# Fitting an antibody to the charged helices of ribosomal protein bS20

A helical surface crowded with lysine and arginine poses an awkward chemical problem. These side chains are long, flexible and well hydrated, so a binder must compensate for the water it displaces while also fitting the nonpolar residues between them. Such a surface was the target here, on the small ribosomal subunit protein bS20 from Candidatus Jorgensenbacteria.

Target sequence: MPRTKTAKKALRQNVRRRKQNLGRKKQLRDALKTYRAALAAGKKDEARAALPRVYQTLDKLAKVHILKRGKAKRMKSRMAKKINPR

Starting antibody Fv: VH: QVQLVQSGAEVKKPGSSVKVSCKASGGYFDDYNYSWVRQAPGQGLEWMGGIQAIINLENYAQKFQGRVTITADESTSTAYMELSSLRSEDTAVYYCARTGDDGIGGALDYWGRGTLVTVSS VL: DIQMTQSPSTLSASVGDRVTITCRASEGISYALAWYQQKPGKAPKLLIYKASSLESGVPSRFSGSRSGTEFTLTISSLQPDDFATYYCQQYFSDTWTFGGGTKVEIK

Predicted structure:
């Protein structure tokens, strides 16, 4: 008995979406790692240069509803304070 | 004030599973990385894994990959660690610990009191 | 996983001694290294992060340094409160690792 074409299509789209979302989470993790390594080394200019990529990945996660916009804003604010101490 | 309140001590049989909870207070729950660290009697600290709560992204130490599951529930401000296929060597105190801001640093600023899990036949 | 080799495993010292504890990472970890103090029956306490930054409330007799992949915790003048076990921890990679620990005992 063949499955409906609509059910098969929905399953394929769900698998693709999960892969994309995992990839987006890993991009944030990798961007944070770069930022964290620069901060740990005391290289504030390099840490500051890494922030745009972290913000881009946070905004992408908010766009696809993995992350609420308020949480993304809060995280950006906390990271900026670590670079700009006053 | 930051507090990490862990569930109580457990006695388990070999081959079973244990799930330890860690209820966090202070700040927004999702802002942090929550880690699980164990210590067998008379032994050192052993990092098991952690979760970046903001995106529910976990990482596990190679030794525990396949046996440990770490989860986080924002609605209850609680992190969980489940260890399966328990052996006598898993007898230890299990700590939950939290990073400072946003999971950017991996230094563990705040620790629970620990949960003793005893595995005996 | 990055291995952290901590030495010595046990150290006997007297009050007032300068104490040095080392950790060596199996690969580069930048400055992503923390030091913890643990007393019997208690959870570990963060002393130092970023290899050399003192956590708030930690006495200034504690210091940390880095040379390549080798990290050092120094207690400039050991006090009675400092008899404890000390651990290093790397947080550079996605999987974190503790050193084996150093027990500092009364001579």
């Amino acid at each position: 008995m063949p499955r409906t074409k609509t059910a098969k299509k929905a399953l394929r789209q769900n698998v693709r979406r999960r892969k994309q979302n995992l990839g987006r989470k890993k991009q944030l993790r990798d961007a944070l790692k770069t930022y964290r390594a620069a901060l740990a080394a005391g290289k504030k200019d390099e840490a500051r240069a890494a922030l745009p990529r972290v913000y881009q990945t946070l905004d992408k996660l908010a766009k696809v509803h993995i992350l609420k916009r308020g949480k993304a804003k809060r995280m950006k604010s906390r990271m900026a304070k670590k670079i700009n101490p006053r | 004030q930051v507090q990490l309140v862990q569930s109580g001590a457990e006695v388990k049989k070999p081959g079973s599973s244990v799930k330890v909870s860690c209820k966090a207070s202070g700040g927004y729950f999702d802002d942090y990385n929550y880690s699980w660290v164990r210590q067998a009697p008379g032994q050192g600290l052993e990092w098991m894994g952690g979760i970046q709560a903001i995106i529910n992204l976990e990482n596990y130490a190679q030794k525990f990959q396949g046996r440990v599951t770490i989860t986080a529930d924002e609605s209850t401000s609680t992190a969980y660690m489940e260890l399966s296929s328990l052996r006598s060597e898993d007898t230890a105190v299990y700590y939950c610990a939290r990073t400072g801001d946003d999971g950017i640093g991996g230094a563990l600023d705040y620790w629970g009191r620990g949960t003793l899990v005893t595995v005996s036949s | 996983d990055i291995q952290m080799t901590q030495s010595p495993s046990t150290l006997s010292a007297s009050v007032g001694d300068r104490v040095t504890i080392t950790c060596r990472a199996s690969e580069g970890i930048s400055y992503a290294l923390a030091w913890y103090q643990q007393k019997p029956g208690k959870a570990p306490k963060l002393l130092i992060y970023k290899a050399s930054s003192l956590e708030s409330g930690v006495p200034s007799r504690f210091s940390g340094s880095r040379s390549g992949t080798e990290f050092t915790l120094t207690i400039s003048s050991l006090q009675p409160d400092d008899f404890a076990t000390y651990y290093c921890q790397q947080y550079f990679s996605d999987t974190w690792t503790f050193g084996g620990g150093t027990k500092v005992e009364i001579k």

All structures and outcomes were computed rather than measured, with each edit's effect inferred from a prediction of the complex. Numbering is sequential along each chain. Binder residues carry the prefix VH or VL, and residues without a prefix belong to the target. Each mutant was made from, and compared with, the best design so far, called the baseline.

## The loops around R29

The first mutant combined VH L57→K + VL Y31→D. VH L57, in CDR-H2, had rested against K25 and R29, while VL Y31, in CDR-L1, had covered A40 and A41. Predicted binding was far weaker, and the pair was discarded. The binder could not be placed reliably, so its new contacts were unknown. A lysine may have been repelled by K25 and R29, and an aspartate may have lost hydration beside the alanines, but these effects could not be separated.

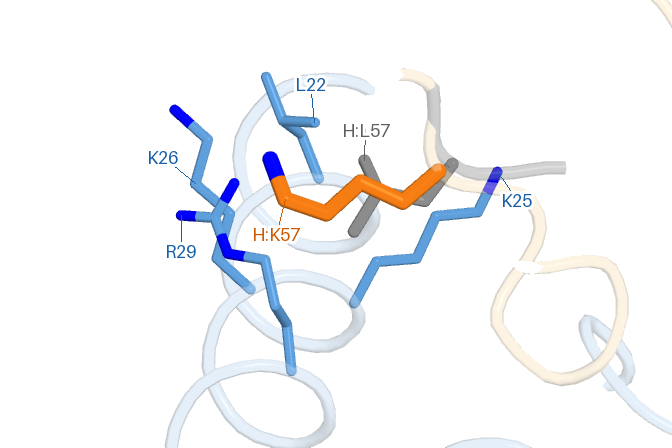
VH L57→K is laid onto the earlier pose near target L22, K25, K26 and R29, with the old side chain gray, the new one orange and target residues blue. Dashes in these pictures mark polar contacts in a single prediction; some don't hold up in repeat predictions, and the text doesn't count them.

Next came VH Q52→N + VL D94→S. VH Q52, in CDR-H2, had only grazed R29 and L32, whereas VL D94, in CDR-L3, had lain against R29 and formed a salt bridge with it. This mutant was a much poorer predicted binder and was dropped. Again there was no trustworthy pose to inspect. Both edits shortened side chains near R29, which might have loosened the fit, but neither could be blamed individually.

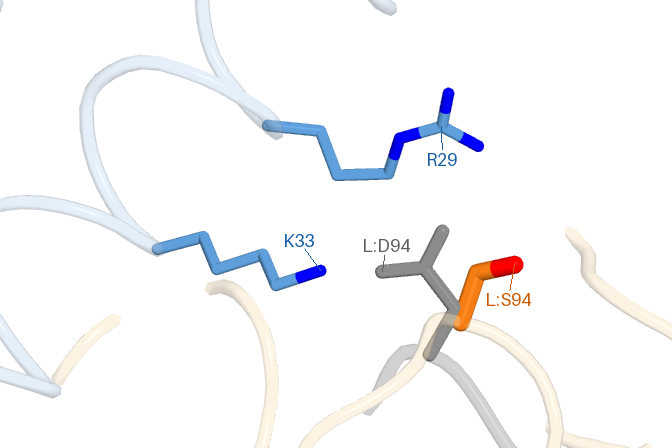
VL D94→S is shown with target R29 and K33.

## The CDR3 loops beside R36

The edit VL Y91→N replaced a CDR-L3 tyrosine that had made only glancing contact with R36. Predicted binding was essentially unchanged, and the baseline stayed. The asparagine found no lasting partner on the target, suggesting that the ring had contributed little directly to the interface.

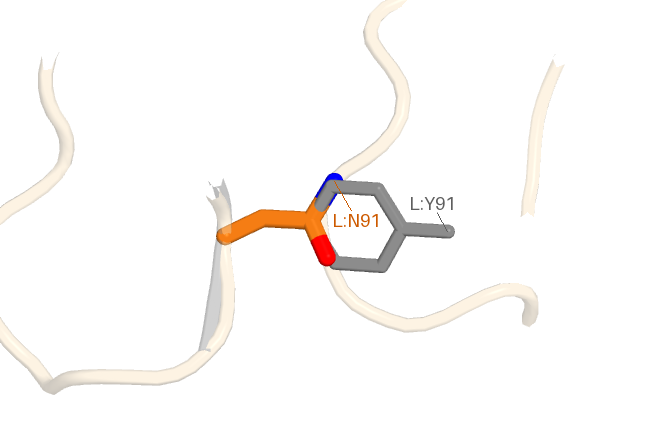
VL Y91→N is shown with the old binder laid onto the new pose and no target residue near enough to draw.

In CDR-H3, VH I104→Y altered a residue that had nestled against Y35, R36 and M79, with a backbone hydrogen bond to R36. The edit was computed to be about neutral and was not kept. The tyrosine merely brushed R36 and L39, and elsewhere VH D31 lost its salt bridge to R74. The contacts did not explain why these losses cost so little.

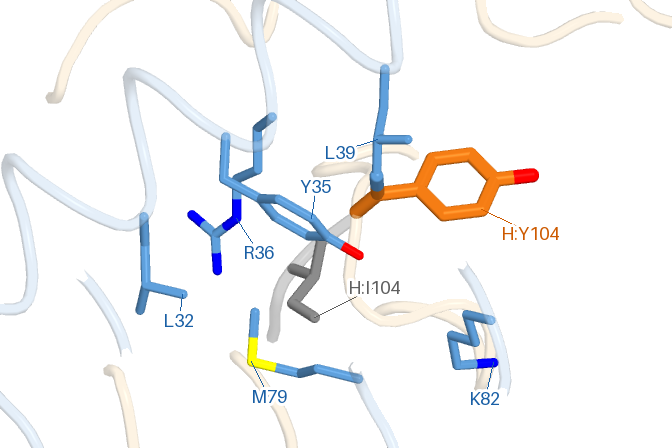
VH I104→Y is shown among target L32, Y35, R36, L39, M79 and K82.

## The heavy chain along K71 to K82

The following mutant carried VH Y32→H + VH I54→D. VH Y32, in CDR-H1, had scarcely reached R78, while VH I54, in CDR-H2, had sat against L67, K71 and M75. Predicted binding stayed about level, so neither edit was retained.

The histidine made no consistent contact, and the aspartate stayed against M75 while forming a salt bridge with R78. VH I55 exchanged its packing against K25 for L67, and VL F92 met A37. The new charge pair and these shifts may have offset the lost nonpolar contact.

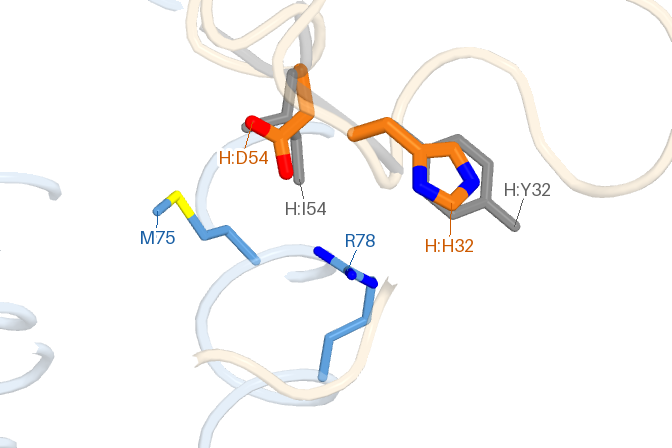
VH Y32→H + VH I54→D is shown near target M75 and R78, with the old binder laid onto the new pose.

VH D102→E lengthened an acidic CDR-H3 side chain that had lightly touched R78. It left predicted binding much as it was, and the aspartate remained. The glutamate skimmed R36 and K82 without forming a salt bridge, so the extra reach apparently traded one marginal arrangement for another.

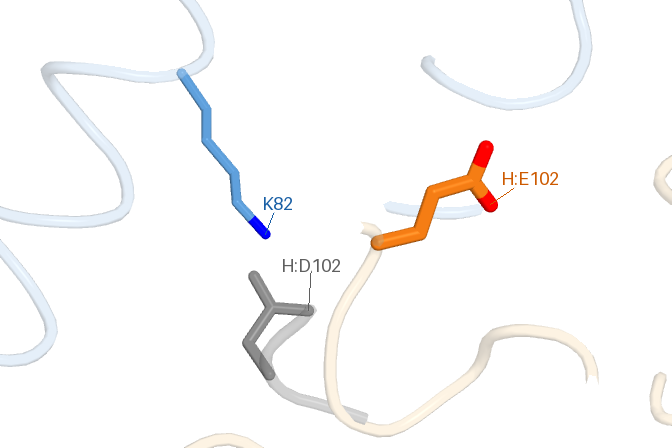
VH D102→E is shown beside target K82, with the old binder laid onto the new pose.

In CDR-H1, VH Y28→R replaced a ring that had leaned on R74. Predicted binding was improved, and this mutant became the baseline. The new arginine also lay against R74, bringing like charges close together. Arginines can stack through their flat guanidinium groups, and nearby acids such as VH D31 might have eased the repulsion. That explanation was tentative, since the contacts alone did not account for the gain.

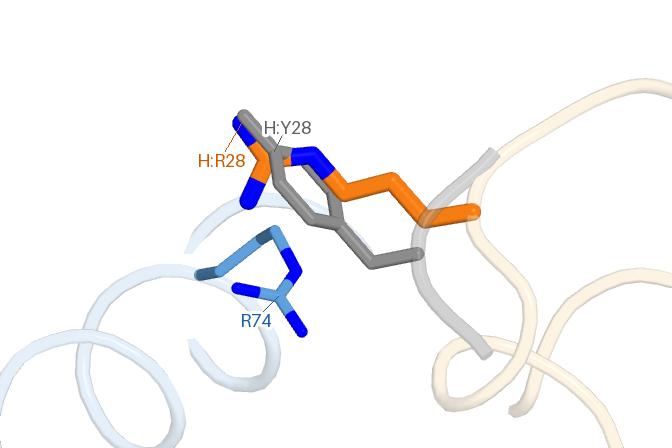
VH Y28→R is shown beside target R74.

## The light chain contacts and CDR-H3

With VH R28 now in place, VL Y31→H changed the ring covering A40 and A41. Predicted binding was about the same, and the tyrosine was retained. Histidine covered the same alanines, and VH D102 gained contact with K82. Alanine offers only a methyl group as its side chain, so a smaller ring was probably enough for this patch.

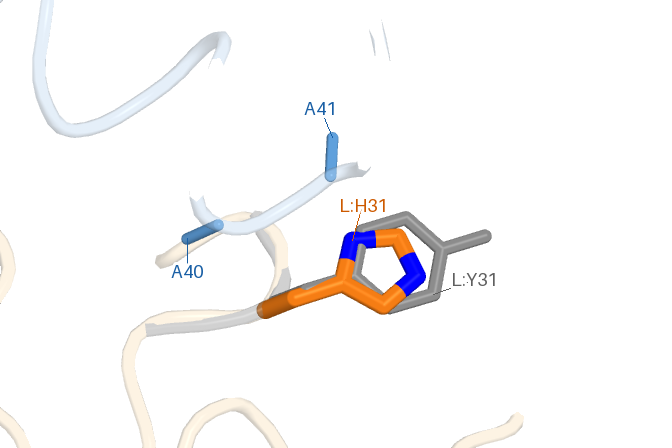
VL Y31→H is shown against target A40 and A41.

Another mutant paired VH G103→R + VL D94→L. VH G103, in CDR-H3, had just reached K82. VL D94 had packed and paired with R29, though it also lay near the like-charged D30 of the target. The combination was computed to be unfavorable and was set aside.

The arginine lay against L39 and K82, and the leucine against R29 and K33, without the salt bridge. More contact thus did not mean stronger predicted binding. Replacing glycine may have restricted the loop or put unwelcome positive charge by K82, although that edit was never tested alone.

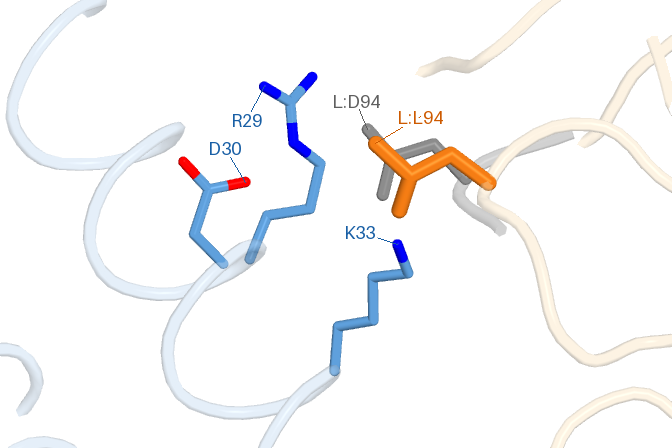
VL D94→L is shown with target R29, D30 and K33.

VL Y31→F removed the hydroxyl from the ring over A40 and A41. There was no appreciable change in predicted binding, and the edit was not adopted. Phenylalanine preserved the alanine contacts. Together with the histidine mutant, this suggested that the position supplied a flat surface and had no particular need for the hydroxyl.

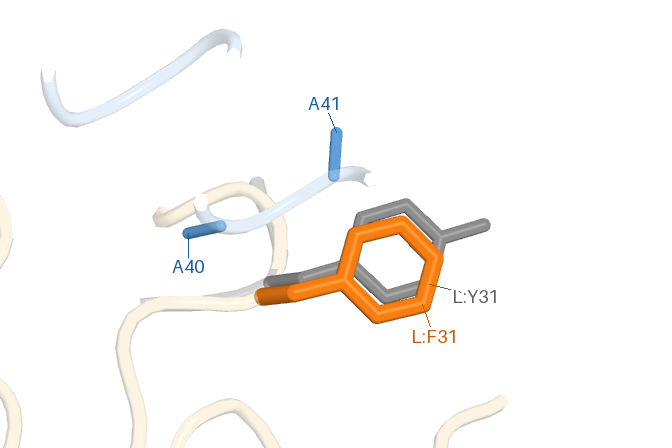
VL Y31→F is shown against target A40 and A41.

Two earlier edits were then combined as VH D102→E + VL D94→L. In this baseline, VH D102 had hovered at the edge of R36 and R78, and VL D94 had held its salt bridge to R29. Predicted binding was effectively unchanged, and the baseline stood.

The glutamate now formed a salt bridge with K82, while the leucine touched R29 and R36. CDR-H2 also resettled: VH I54 traded L67 for R74, VH I55 gained M75 but lost its backbone hydrogen bond to K25, and VH L57 reached L28. VH D30 stopped packing against K71. These gains and losses may have cancelled, and the leucine evidently could be tolerated in this setting.

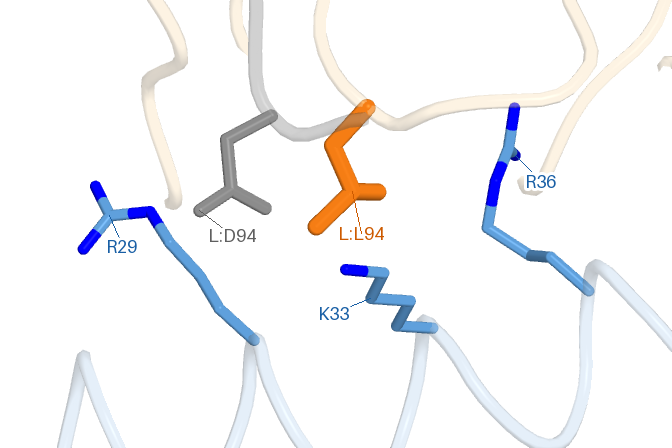
VL D94→L is shown with target R29, K33 and R36.

## The nonpolar patch around L28, L32 and M75

The pair VH I54→F + VL S30→G changed an isoleucine that had contacted L67, K71 and M75, and a CDR-L1 serine on the fringe of A37 and A41. The mutant was neither a better nor a poorer predicted binder and was not carried forward. Phenylalanine met L28, L67 and M75, glycine had no persistent contact, and VL K50 lost touch with A40. The patch seemed to accommodate a larger side chain without any net benefit from the pair.

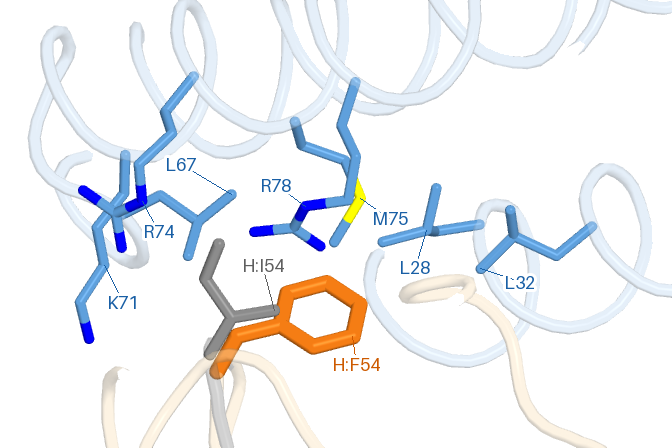
VH I54→F is shown among target residues including L28, L67, K71 and M75.

In VH D31→Y + VH I55→W, both new side chains were aromatic. VH D31, in CDR-H1, had formed salt bridges with R74 and R78. VH I55, in CDR-H2, had touched L28 and made a backbone hydrogen bond to K25. The pair was predicted to diminish binding and was rejected.

The tyrosine packed against and hydrogen-bonded to R74 and R78, the latter through a backbone bond, and the tryptophan spread across L28, L32, L58, L67 and M75. VH L57 gained L28, and VH E58 gained a salt bridge to K25 and a backbone hydrogen bond to R29. However, VH I54 left L67, VL K50 left A40, and VL D94 lost its salt bridge. The added packing perhaps could not repay the lost charge at VH position 31, or the bulky tryptophan may have displaced the binder.

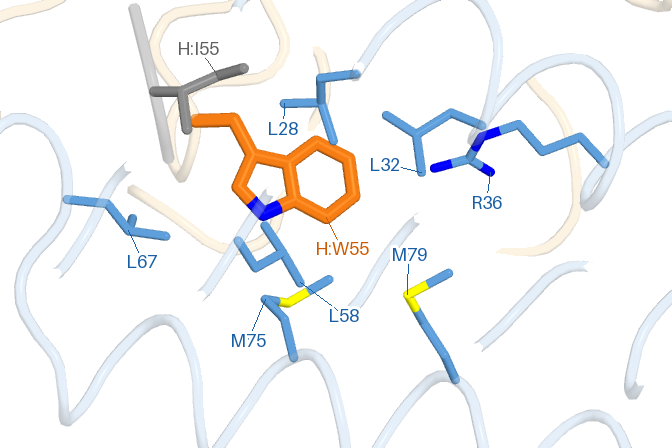
VH I55→W is shown among target residues including L28, L32, L58, L67 and M75.

The next mutant was VH Q52→M + VH I104→L. VH Q52 had made only faint contact with R29 and L32, and VH I104, unlike in the starting model, had no stable contact in this baseline. Predicted binding was stronger, and both edits entered the baseline. Methionine settled against L32, and leucine against K82. A flexible nonpolar chain plausibly suited L32 better than an amide did, while leucine may have fitted the hydrocarbon stem of the lysine. Either edit, or both, could have produced the gain.

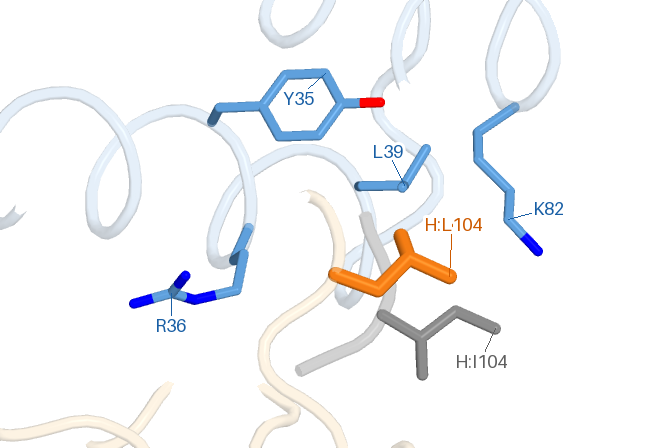
VH I104→L is shown with target Y35, R36, L39 and K82.

## The basic residues around the patch

On this baseline, VL D94→V removed the acid that had paired with R29 and sat near the target's D30. Predicted binding held roughly steady, and the aspartate was kept. Valine still rested on R29, and VH L104 picked up M75. This single edit suggested that the salt bridge was dispensable, possibly because desolvation and repulsion from D30 had offset its attraction.

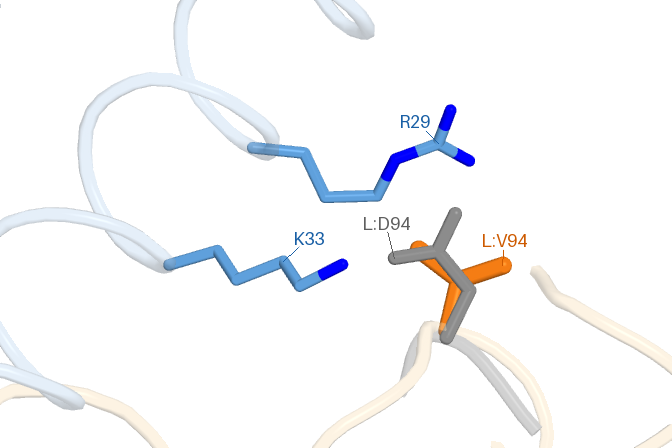
VL D94→V is shown with target R29 and K33.

VH R28→H replaced the arginine lying alongside R74. Predicted binding was reduced, so the arginine stayed. Histidine still touched R74 and removed the close pairing of like charges, so simple electrostatics would have suggested the opposite result. Arginine had now outperformed both tyrosine and histidine here, perhaps through its reach or stacking geometry.

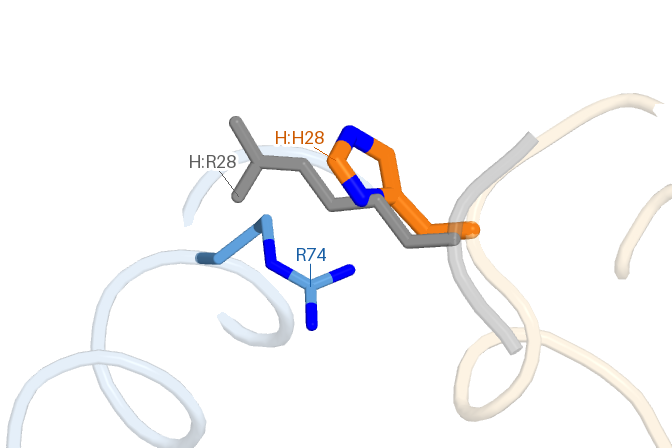
VH R28→H is shown beside target R74.

The mutant VH N56→D + VH L104→Y altered a CDR-H2 asparagine that had grazed K25 and the leucine that had rested on K82. It was a poorer predicted binder and was not kept. The aspartate made a backbone hydrogen bond to K25 but no salt bridge, and the tyrosine had no steady partner. Losing the leucine's packing was a plausible cause, since tyrosine had also engaged little when it replaced isoleucine, but a cost from the aspartate could not be excluded.

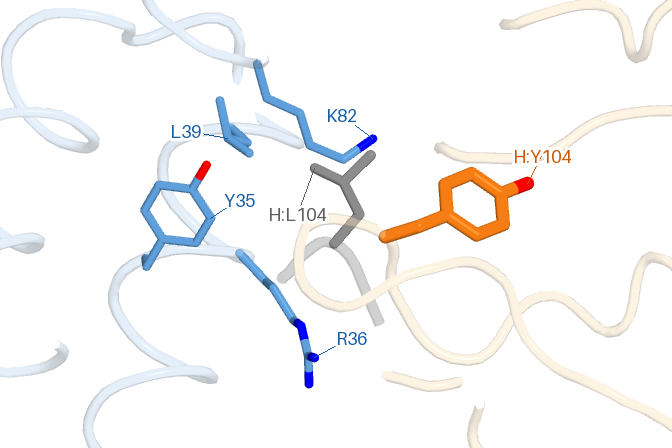
VH L104→Y is shown with target Y35, R36, L39 and K82.

## The interface as a whole

The best design carried VH Y28→R + VH Q52→M + VH I104→L. It was a far better predicted binder than the starting Fv, although its interface was modelled with only moderate confidence.

Final sequence: VH: QVQLVQSGAEVKKPGSSVKVSCKASGGRFDDYNYSWVRQAPGQGLEWMGGIMAIINLENYAQKFQGRVTITADESTSTAYMELSSLRSEDTAVYYCARTGDDGLGGALDYWGRGTLVTVSS VL: DIQMTQSPSTLSASVGDRVTITCRASEGISYALAWYQQKPGKAPKLLIYKASSLESGVPSRFSGSRSGTEFTLTISSLQPDDFATYYCQQYFSDTWTFGGGTKVEIK

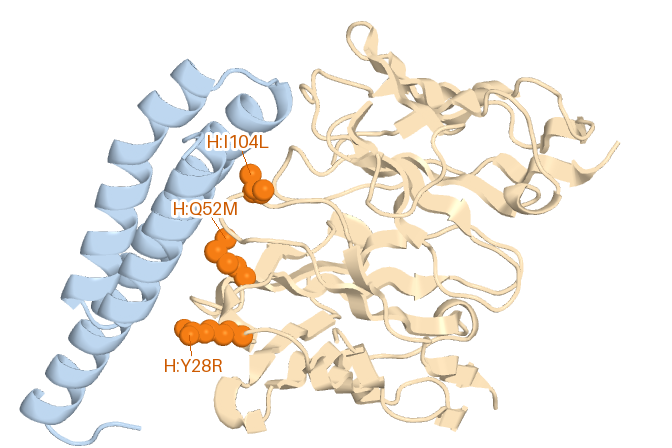
The final complex is shown with the target pale blue, the binder pale orange and the side chains that differ from the start as orange spheres.

The predictions favored nonpolar CDR-H2 side chains surrounded by polar partners for the target's basic residues. VH M52 met L32, VH I54 met L67 and M75, VH I55 met K25, L28 and L61, and VH L57 lay along K25 and R29. Around them, VH D30 and the framework residue VH E74 paired with K71, VH D31 paired with R74 and R78, and VH N59 hydrogen-bonded to R29, though none of these polar residues was tested alone.

The clearest preference was for arginine at VH 28, while methionine at VH 52 and leucine at VH 104 were favored as a pair. Other positions were more permissive: VL 31 accepted each ring tried, VL 94 accepted valine, and VH 54 accepted aspartate or phenylalanine within paired edits.

The warnings came mostly from pairs, and so applied to the combinations. The predictions argued most strongly against lysine at VH 57 with aspartate at VL 31, and against shortening VH 52 and VL 94 together. They also disfavored large aromatics at VH 31 and VH 55, arginine at VH 103 with leucine at VL 94, and aspartate at VH 56 with tyrosine at VH 104. Overall, they favored keeping the acids that faced K71, R74 and R78 and fitting medium-sized nonpolar side chains against the helices, with no reward for bulk alone.